Replacements in an antibody Fv directed at an ArsD family protein

A phenylalanine stands out on a helical stretch of the target, an arsenic metallochaperone ArsD family protein from Macrococcus, with charged residues to one side and a methionine to the other. All structures and binding effects described here, however plausible, are computed rather than measured.

Target sequence: MLVIYEDLSTVSDSDRFNIAMMINQLEQNHIEVTHYDIHEQPEAFNDPIKEIMQTEELPITVMNGEVIKTSAYLTQEEAGELIIVNQLHGIGKRCTTEGCH

Starting Fv, heavy and light variable domains: VH: DVQLQESGPSLVKPSQTLSLTCSVTGDTIIIDGVSWIRKFPGNRLEYMGYVSNDGNLFYNPSLKSRISITRDTSKNQYYLDLNSVTTEDTATYYCANTDLGYWGQGTLVTVSA VL: DIVLTQSPATLSVTPGNSVSLSCRASQSVYSLLHWYQQKSHESPRLLIKAFGQLASGIPSRFSGSGSGTDFTLSINSVETEDFGMYFCQQDSRLPLTFGGGTKLEIK

In silico complex, binder last:
Amino acid sequence: MLVIYEDLSTVSDSDRFNIAMMINQLEQNHIEVTHYDIHEQPEAFNDPIKEIMQTEELPITVMNGEVIKTSAYLTQEEAGELIIVNQLHGIGKRCTTEGCH
Amino acid sequence: DVQLQESGPSLVKPSQTLSLTCSVTGDTIIIDGVSWIRKFPGNRLEYMGYVSNDGNLFYNPSLKSRISITRDTSKNQYYLDLNSVTTEDTATYYCANTDLGYWGQGTLVTVSA
Amino acid sequence: DIVLTQSPATLSVTPGNSVSLSCRASQSVYSLLHWYQQKSHESPRLLIKAFGQLASGIPSRFSGSGSGTDFTLSINSVETEDFGMYFCQQDSRLPLTFGGGTKLEIK
């Protein structure tokens, strides 16, 4: 399960569609995506997420309890890589902006 | 100051391919992709699909493998092909950038024998 | 697909009165709901963007409210140019989906 902690009010209208395409790609490949917006579901932002937010910007993406990206959404390419890794049952950390491998 | 305009045939026979062109003029740099949307008789709107200038694609599963959306960004043109049409495909077809709220004027396509 | 249900289907109003149009989503679309006006033989015109923001060039008598599943378009003091069709649209999930529309007509 993938969880996105986000602030949709800061996402540009043009980027919003690309994010929807990325999420659709994940869900078509059986990766359930849950969204928490800081203004709509502030109570979902627990203490671990709030701690990360002191040094990182939203969005924060968590896969099976592990933070895999901060300060940017997954790209469609990164979502594709995550799908491949998930199918192999080896969930590797894939970070592009924040440097996880 | 962006304008989108649909062009193509207004009458198509069943089993043929419906082919439409969307031409974008004006401040074209602000358009990063185009959606195709159709309005059936009775005012029901259906989102058909999308292509970005980077080549990212979405097709509505309701159209299965009948739909193809392509583009030529150097011409600021986007293309819709809908294969194997039936009378149920009679609709007004729009190209749009829904993020910015730009829509073409629409073109009515009638599928009739 | 996210189903958007608009009500009423038709709304008759005397110019000068105020109206509210409803859009209900089958699941949360957060605040990612848009409102369009479409008059006969015209393309859709964006009125309200996501988060209830008024689109550029739209009169302030239009306003959007709501989040989650229940949304309202309000028109304060309806003018004769406001008659036509009104659609809601969500962009939280693909495919993008539209409501069935509300026809606003003169009483």

Numbering is sequential along each chain. Binder residues are marked heavy or light, and all others belong to the target. Each mutant is compared with the parent sequence, the best design up to that point. The starting Fv has no reliably modelled position on the target.

(1) The mutant with heavy T98P and light Y30N looks, in the prediction, like a better binder than the parent sequence. A defined complex now emerges, in which light N30 of CDR-L1 rests against L8 and E40 and hydrogen-bonds to Q41. Heavy P98, in CDR-H3, makes no lasting contact, so any effect it has is probably indirect, perhaps through stiffening of the loop. Their contributions cannot be separated, and both replacements are carried forward.

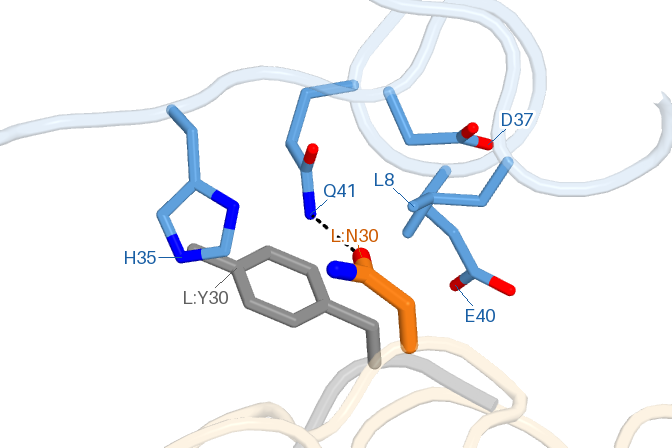
Light Y30N near target L8, H35, D37, E40 and Q41, with the old side chain in gray, the new one in orange and target residues in blue. Throughout, dashed lines are the polar contacts of just the one model drawn; the discussion ignores those that don't recur across predictions.

(2) The binder with heavy G101E is expected to bind the target far less avidly than the parent sequence. Heavy G101, in CDR-H3, has no persistent contact with the target, yet with glutamate there the complex is no longer modelled with confidence. The contacts do not explain the loss, and glycine stays.

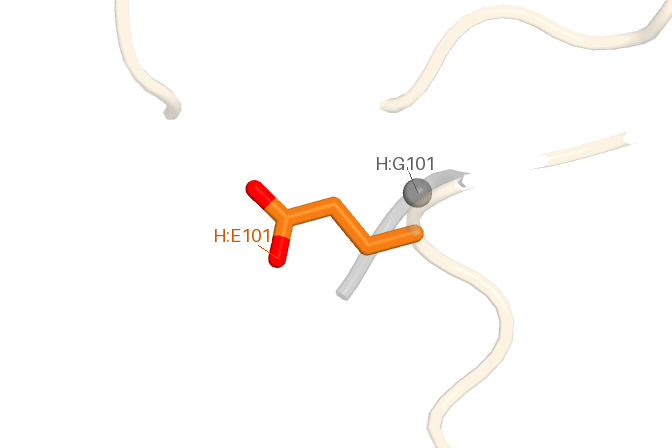
Heavy G101E, with no target residue close enough to be drawn.

(3) For heavy N56Y, the computed result is approximate parity with the parent sequence. Heavy N56, in CDR-H2, only grazes M21 and Q76, whereas tyrosine lies against Q76. This position seems to have room for a ring but to gain little from one, and the replacement is not kept.

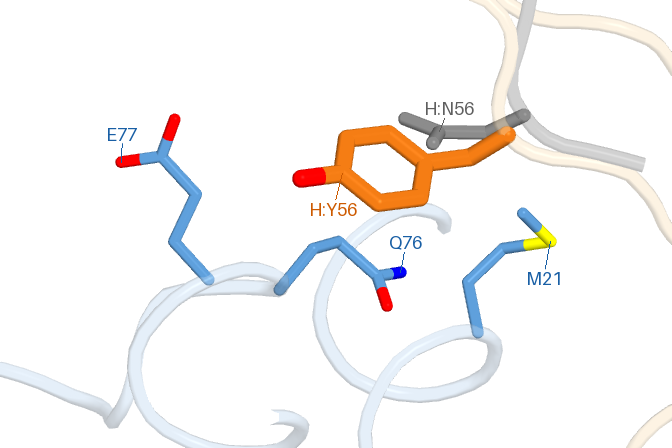
Heavy N56Y near target M21, Q76 and E77.

(4) Heavy Y50F is predicted to impair binding severely. Heavy Y50, in CDR-H2, presses against F17 and M21, a nonpolar pair well suited to an aromatic ring. Phenylalanine removes only the hydroxyl, but the mutant has no dependable binding geometry. The hydroxyl may help to position the ring or its surroundings, although no hydrogen bond from it to the target is seen. Tyrosine is retained.

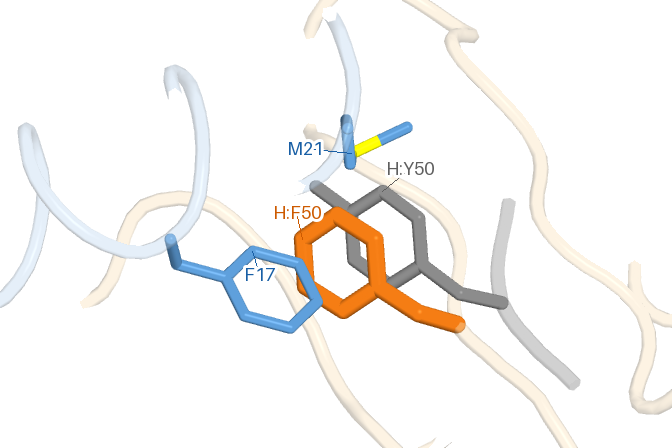
Heavy Y50F beside target F17 and M21.

(5) With heavy N56L and light A50E together, modelled binding is weaker than that of the parent sequence. Heavy N56 lightly brushes M21 and Q76, and light A50, in CDR-L2, just reaches R16. The mutant cannot be placed reliably on the target. A glutamate might pair with R16, but it could also be repelled by the nearby D13. Neither replacement can be blamed individually, and both are dropped.

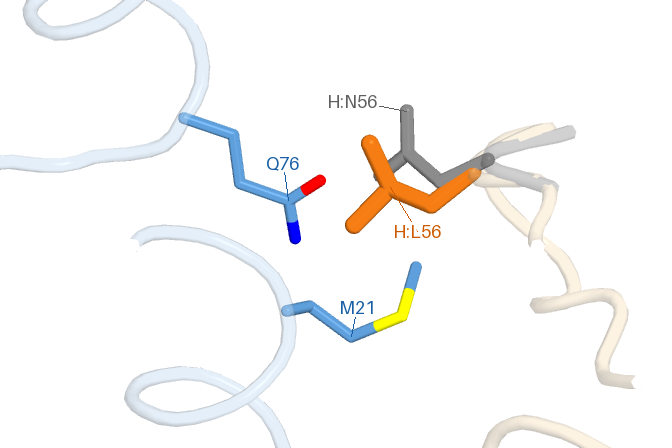
Heavy N56L near target M21 and Q76, with the mutant laid onto the earlier design's pose.

(6) The combination of heavy D99N and light S92Y is computed to be a strongly affinity-enhancing change. In CDR-H3, heavy D99 scarcely meets F17, whereas heavy N99 packs against it, and a neutral amide is plausibly easier to bury beside a phenyl ring than a carboxylate. In CDR-L3, light S92 skims A20 and H35, and tyrosine extends this marginal contact to L8. The gain comes despite the loss of hydrogen bonds from light N30 to Q41, light S31 to E40 and light R93 to the V33 backbone. The credit cannot be divided, and both replacements enter the parent sequence.

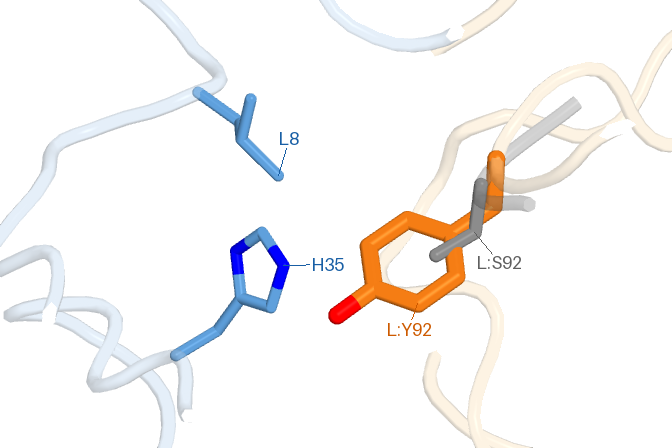
Light S92Y near target L8 and H35.

(7) The light D91G mutant looks like a better binder than the parent sequence in the model. Light D91, in CDR-L3, has only a glancing contact with A20, and glycine has no stable contact at all, but light R93 now settles against H35. Removing a poorly partnered charge, or freeing the backbone, may let the loop fit more closely. Light G91 is carried forward.

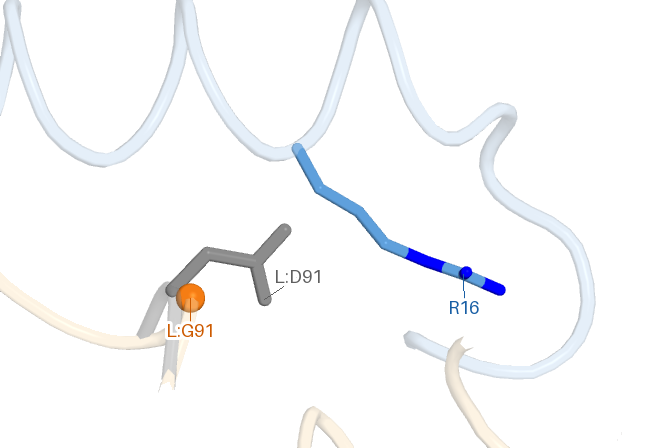
Light D91G near target R16.

(8) The binder with heavy G101E and light L32Y is predicted to bind about as avidly as the parent sequence. Heavy position 101 remains out of steady contact, and its tolerance of glutamate here suggests that the loss in mutant 2 depends on the surrounding sequence. In CDR-L1, light L32 lies against R16. Tyrosine keeps that contact, adds packing on L8 and hydrogen-bonds to the backbone of L8 and V11. Light H34 and the backbone of light A50 also gain hydrogen bonds to D13. However, light F51 leaves L8 and R16, and light N30 no longer packs against E40. Gains and losses appear to cancel, and neither replacement is kept.

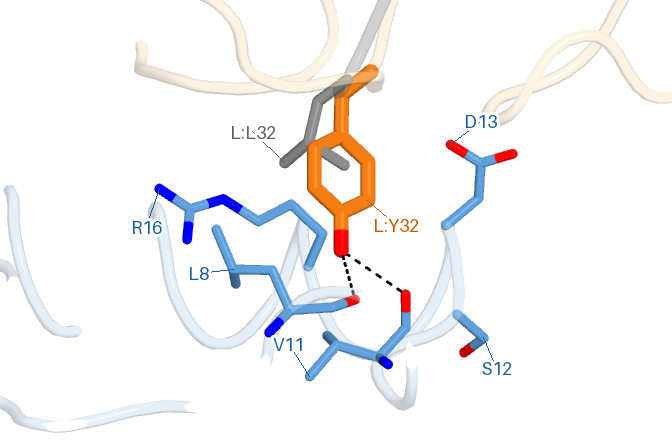
Light L32Y among target L8, V11, S12, D13 and R16.

(9) For heavy N56Y in the current background, the predicted result is again parity with the parent sequence. Heavy N56 by now hydrogen-bonds to Q76. Tyrosine trades that bond for packing on the same residue, while light L32 picks up L8. The glutamine seems equally well served by an amide or a ring, and asparagine remains.

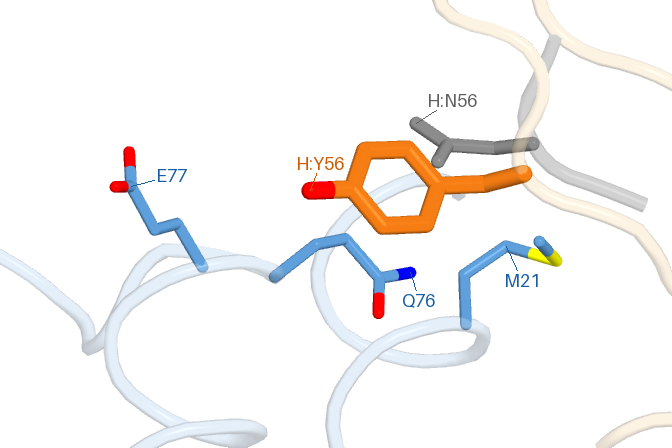
Heavy N56Y beside target M21, Q76 and E77.

(10) Light L32Y alone does not appreciably move computed binding. Where leucine meets only R16, tyrosine lies against L8, D13 and R16 and again hydrogen-bonds to the L8 and V11 backbone. The bonds from light H34 and light A50 to D13 return, but light F51 loses L8 and R16, and light R93 loses I23. The larger ring apparently redistributes contacts without improving the fit, so leucine stays.

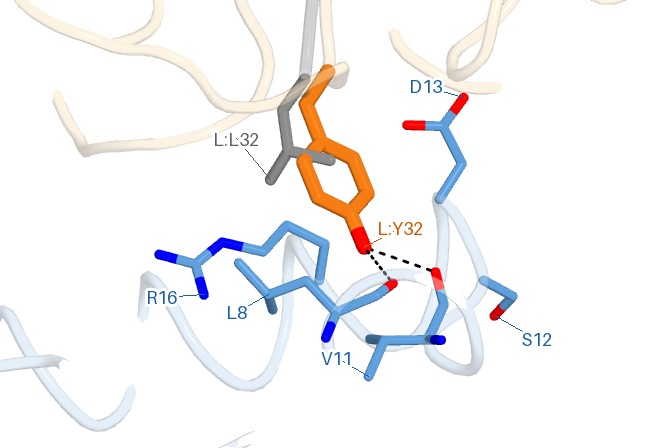
Light L32Y with target L8, V11, S12, D13 and R16.

(11) When heavy N56Y and light L32Y are combined, predicted binding is far weaker than that of the parent sequence. The hydrogen bond from heavy N56 to Q76 and the packing of light L32 on R16 give way to a complex with no well-defined arrangement. Each tyrosine is tolerated singly, so the two may demand incompatible shifts of the Fv. The pair is discarded.

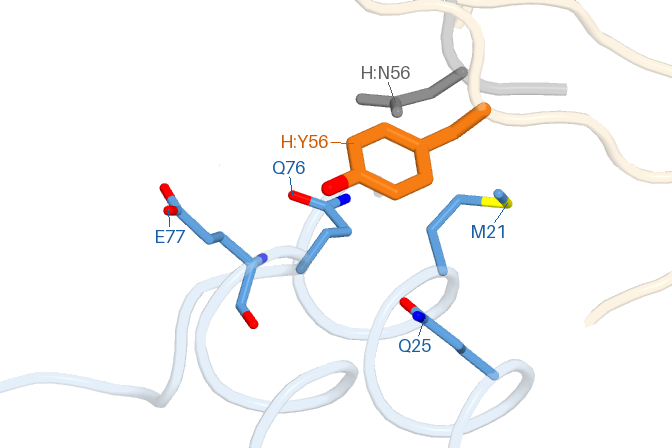
Heavy N56Y near target M21, Q25, Q76 and E77.

(12) Heavy F58L with light L32A is modelled as a strongly affinity-reducing change. Heavy F58, in CDR-H2, covers M21 and N24, and light L32 supports R16. With both side chains made smaller, no trustworthy pose is found. Loss of nonpolar packing is a likely cause, though the responsible position is not isolated. Both original residues are retained.

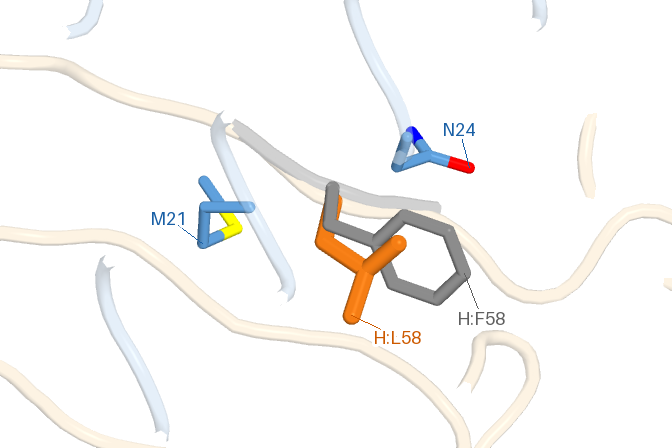
Heavy F58L near target M21 and N24, with the mutant laid onto the earlier design's pose.

(13) The heavy Y50I mutant looks, by computation, like a much worse binder than the parent sequence. Isoleucine still contacts F17 but lacks the tyrosine's contact with M21, and new packing of heavy L100 on D13 does not compensate. Taken with mutant 4, this suggests that hydrophobicity is insufficient and that the full tyrosine side chain is needed. The replacement is rejected.

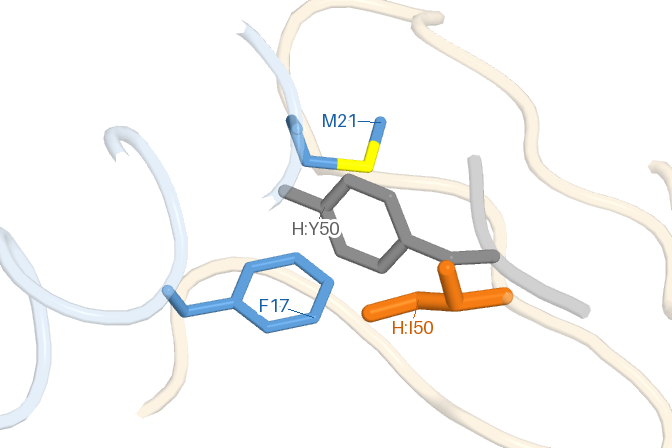
Heavy Y50I beside target F17 and M21.

(14) The binder with heavy Y50P and light L94V is expected to bind far less avidly than the parent sequence. Heavy Y50 and light L94, in CDR-L3, both pack against F17 and M21, and the leucine also covers A20. The mutant has no settled position on the target. Shorter side chains probably leave this patch poorly covered, and proline may distort the backbone. Since other replacements of heavy Y50 are damaging alone, the cost of valine is unknown. Neither is kept.

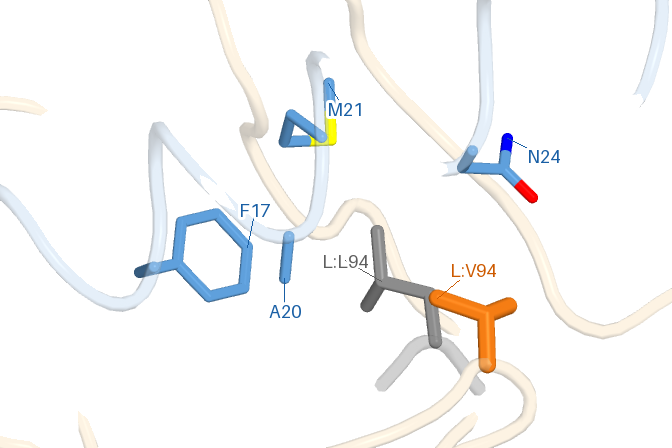
Light L94V near target F17, A20, M21 and N24, with the mutant laid onto the earlier design's pose.

(15) For light N30H, the computed result is a large loss relative to the parent sequence. Like asparagine, histidine packs against L8 and E40 and hydrogen-bonds to E40, but light Y92 loses its contact with L8. The bulkier ring may disturb the neighbouring packing, although so small a difference hardly accounts for the size of the loss. Asparagine stays.

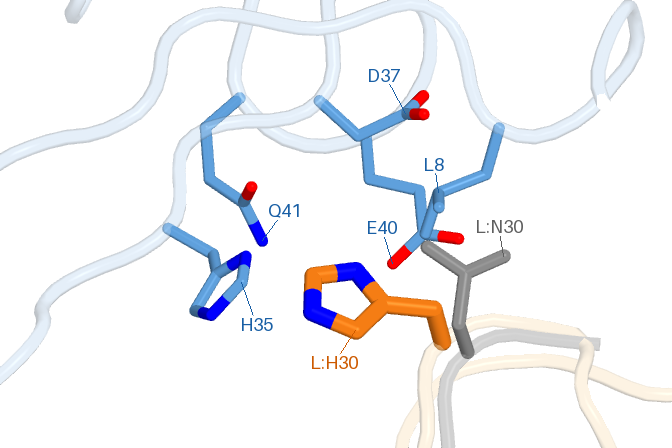
Light N30H near target L8, H35, D37, E40 and Q41.

(16) Light K49R leaves predicted binding essentially unchanged. Lysine at this framework position forms a salt bridge with D13, and arginine preserves it. The positive charge seems to matter more than the group that carries it, and lysine is retained.

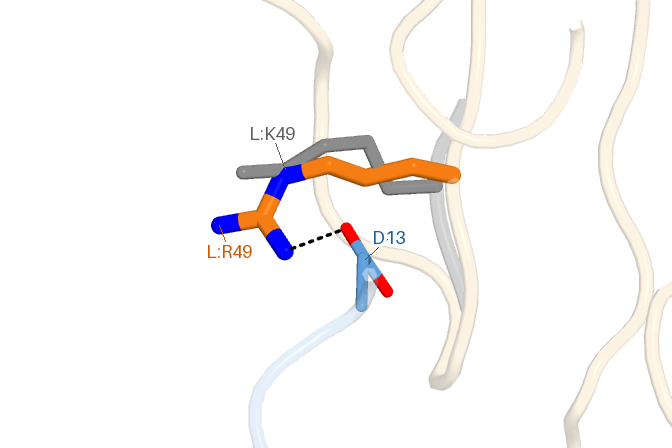
Light K49R beside target D13.

The best design overall is mutant 7, which carries heavy T98P and D99N with light Y30N, D91G and S92Y. It is predicted to bind far better than the starting Fv, and its interface is modelled with confidence.

Final sequence: VH: DVQLQESGPSLVKPSQTLSLTCSVTGDTIIIDGVSWIRKFPGNRLEYMGYVSNDGNLFYNPSLKSRISITRDTSKNQYYLDLNSVTTEDTATYYCANPNLGYWGQGTLVTVSA VL: DIVLTQSPATLSVTPGNSVSLSCRASQSVNSLLHWYQQKSHESPRLLIKAFGQLASGIPSRFSGSGSGTDFTLSINSVETEDFGMYFCQQGYRLPLTFGGGTKLEIK

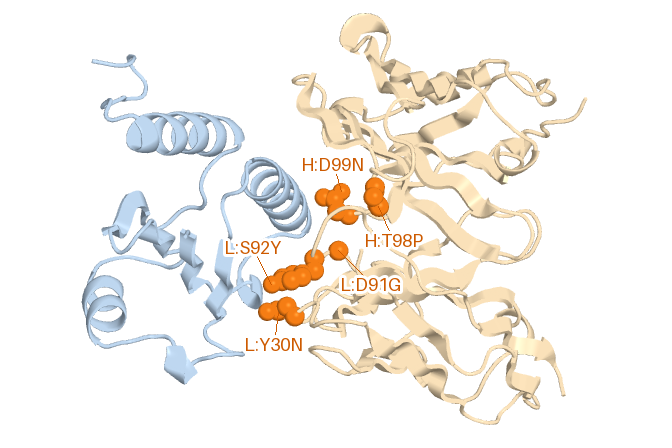
The whole final complex, with the target in pale blue, the binder in pale orange and side chains that differ from the start as orange spheres.

The predictions favor a binder that covers the helical patch of F17, A20, M21 and N24 with large aromatic and aliphatic side chains, here heavy Y50 and F58 and light L94 and L96. Heavy position 50 specifically prefers tyrosine over the alternatives tried. L8 and R16 take further packing, shared among light L32, F51 and Y92, while light R93 lies against I23 and H35 and hydrogen-bonds to the latter. The remaining polar residues are matched by a compact amide at light 30 for E40, lysine or arginine at light 49 for D13, and asparagine or tyrosine at heavy 56 for Q76.

The models also favor glycine over aspartate at light 91 and, with less certain attribution, asparagine at heavy 99 and proline at heavy 98. They argue against shrinking the side chains over F17 and M21, placing histidine at light 30, or combining tyrosines at heavy 56 and light 32. Added contacts offer little predicted benefit at this site when they come at the expense of existing ones.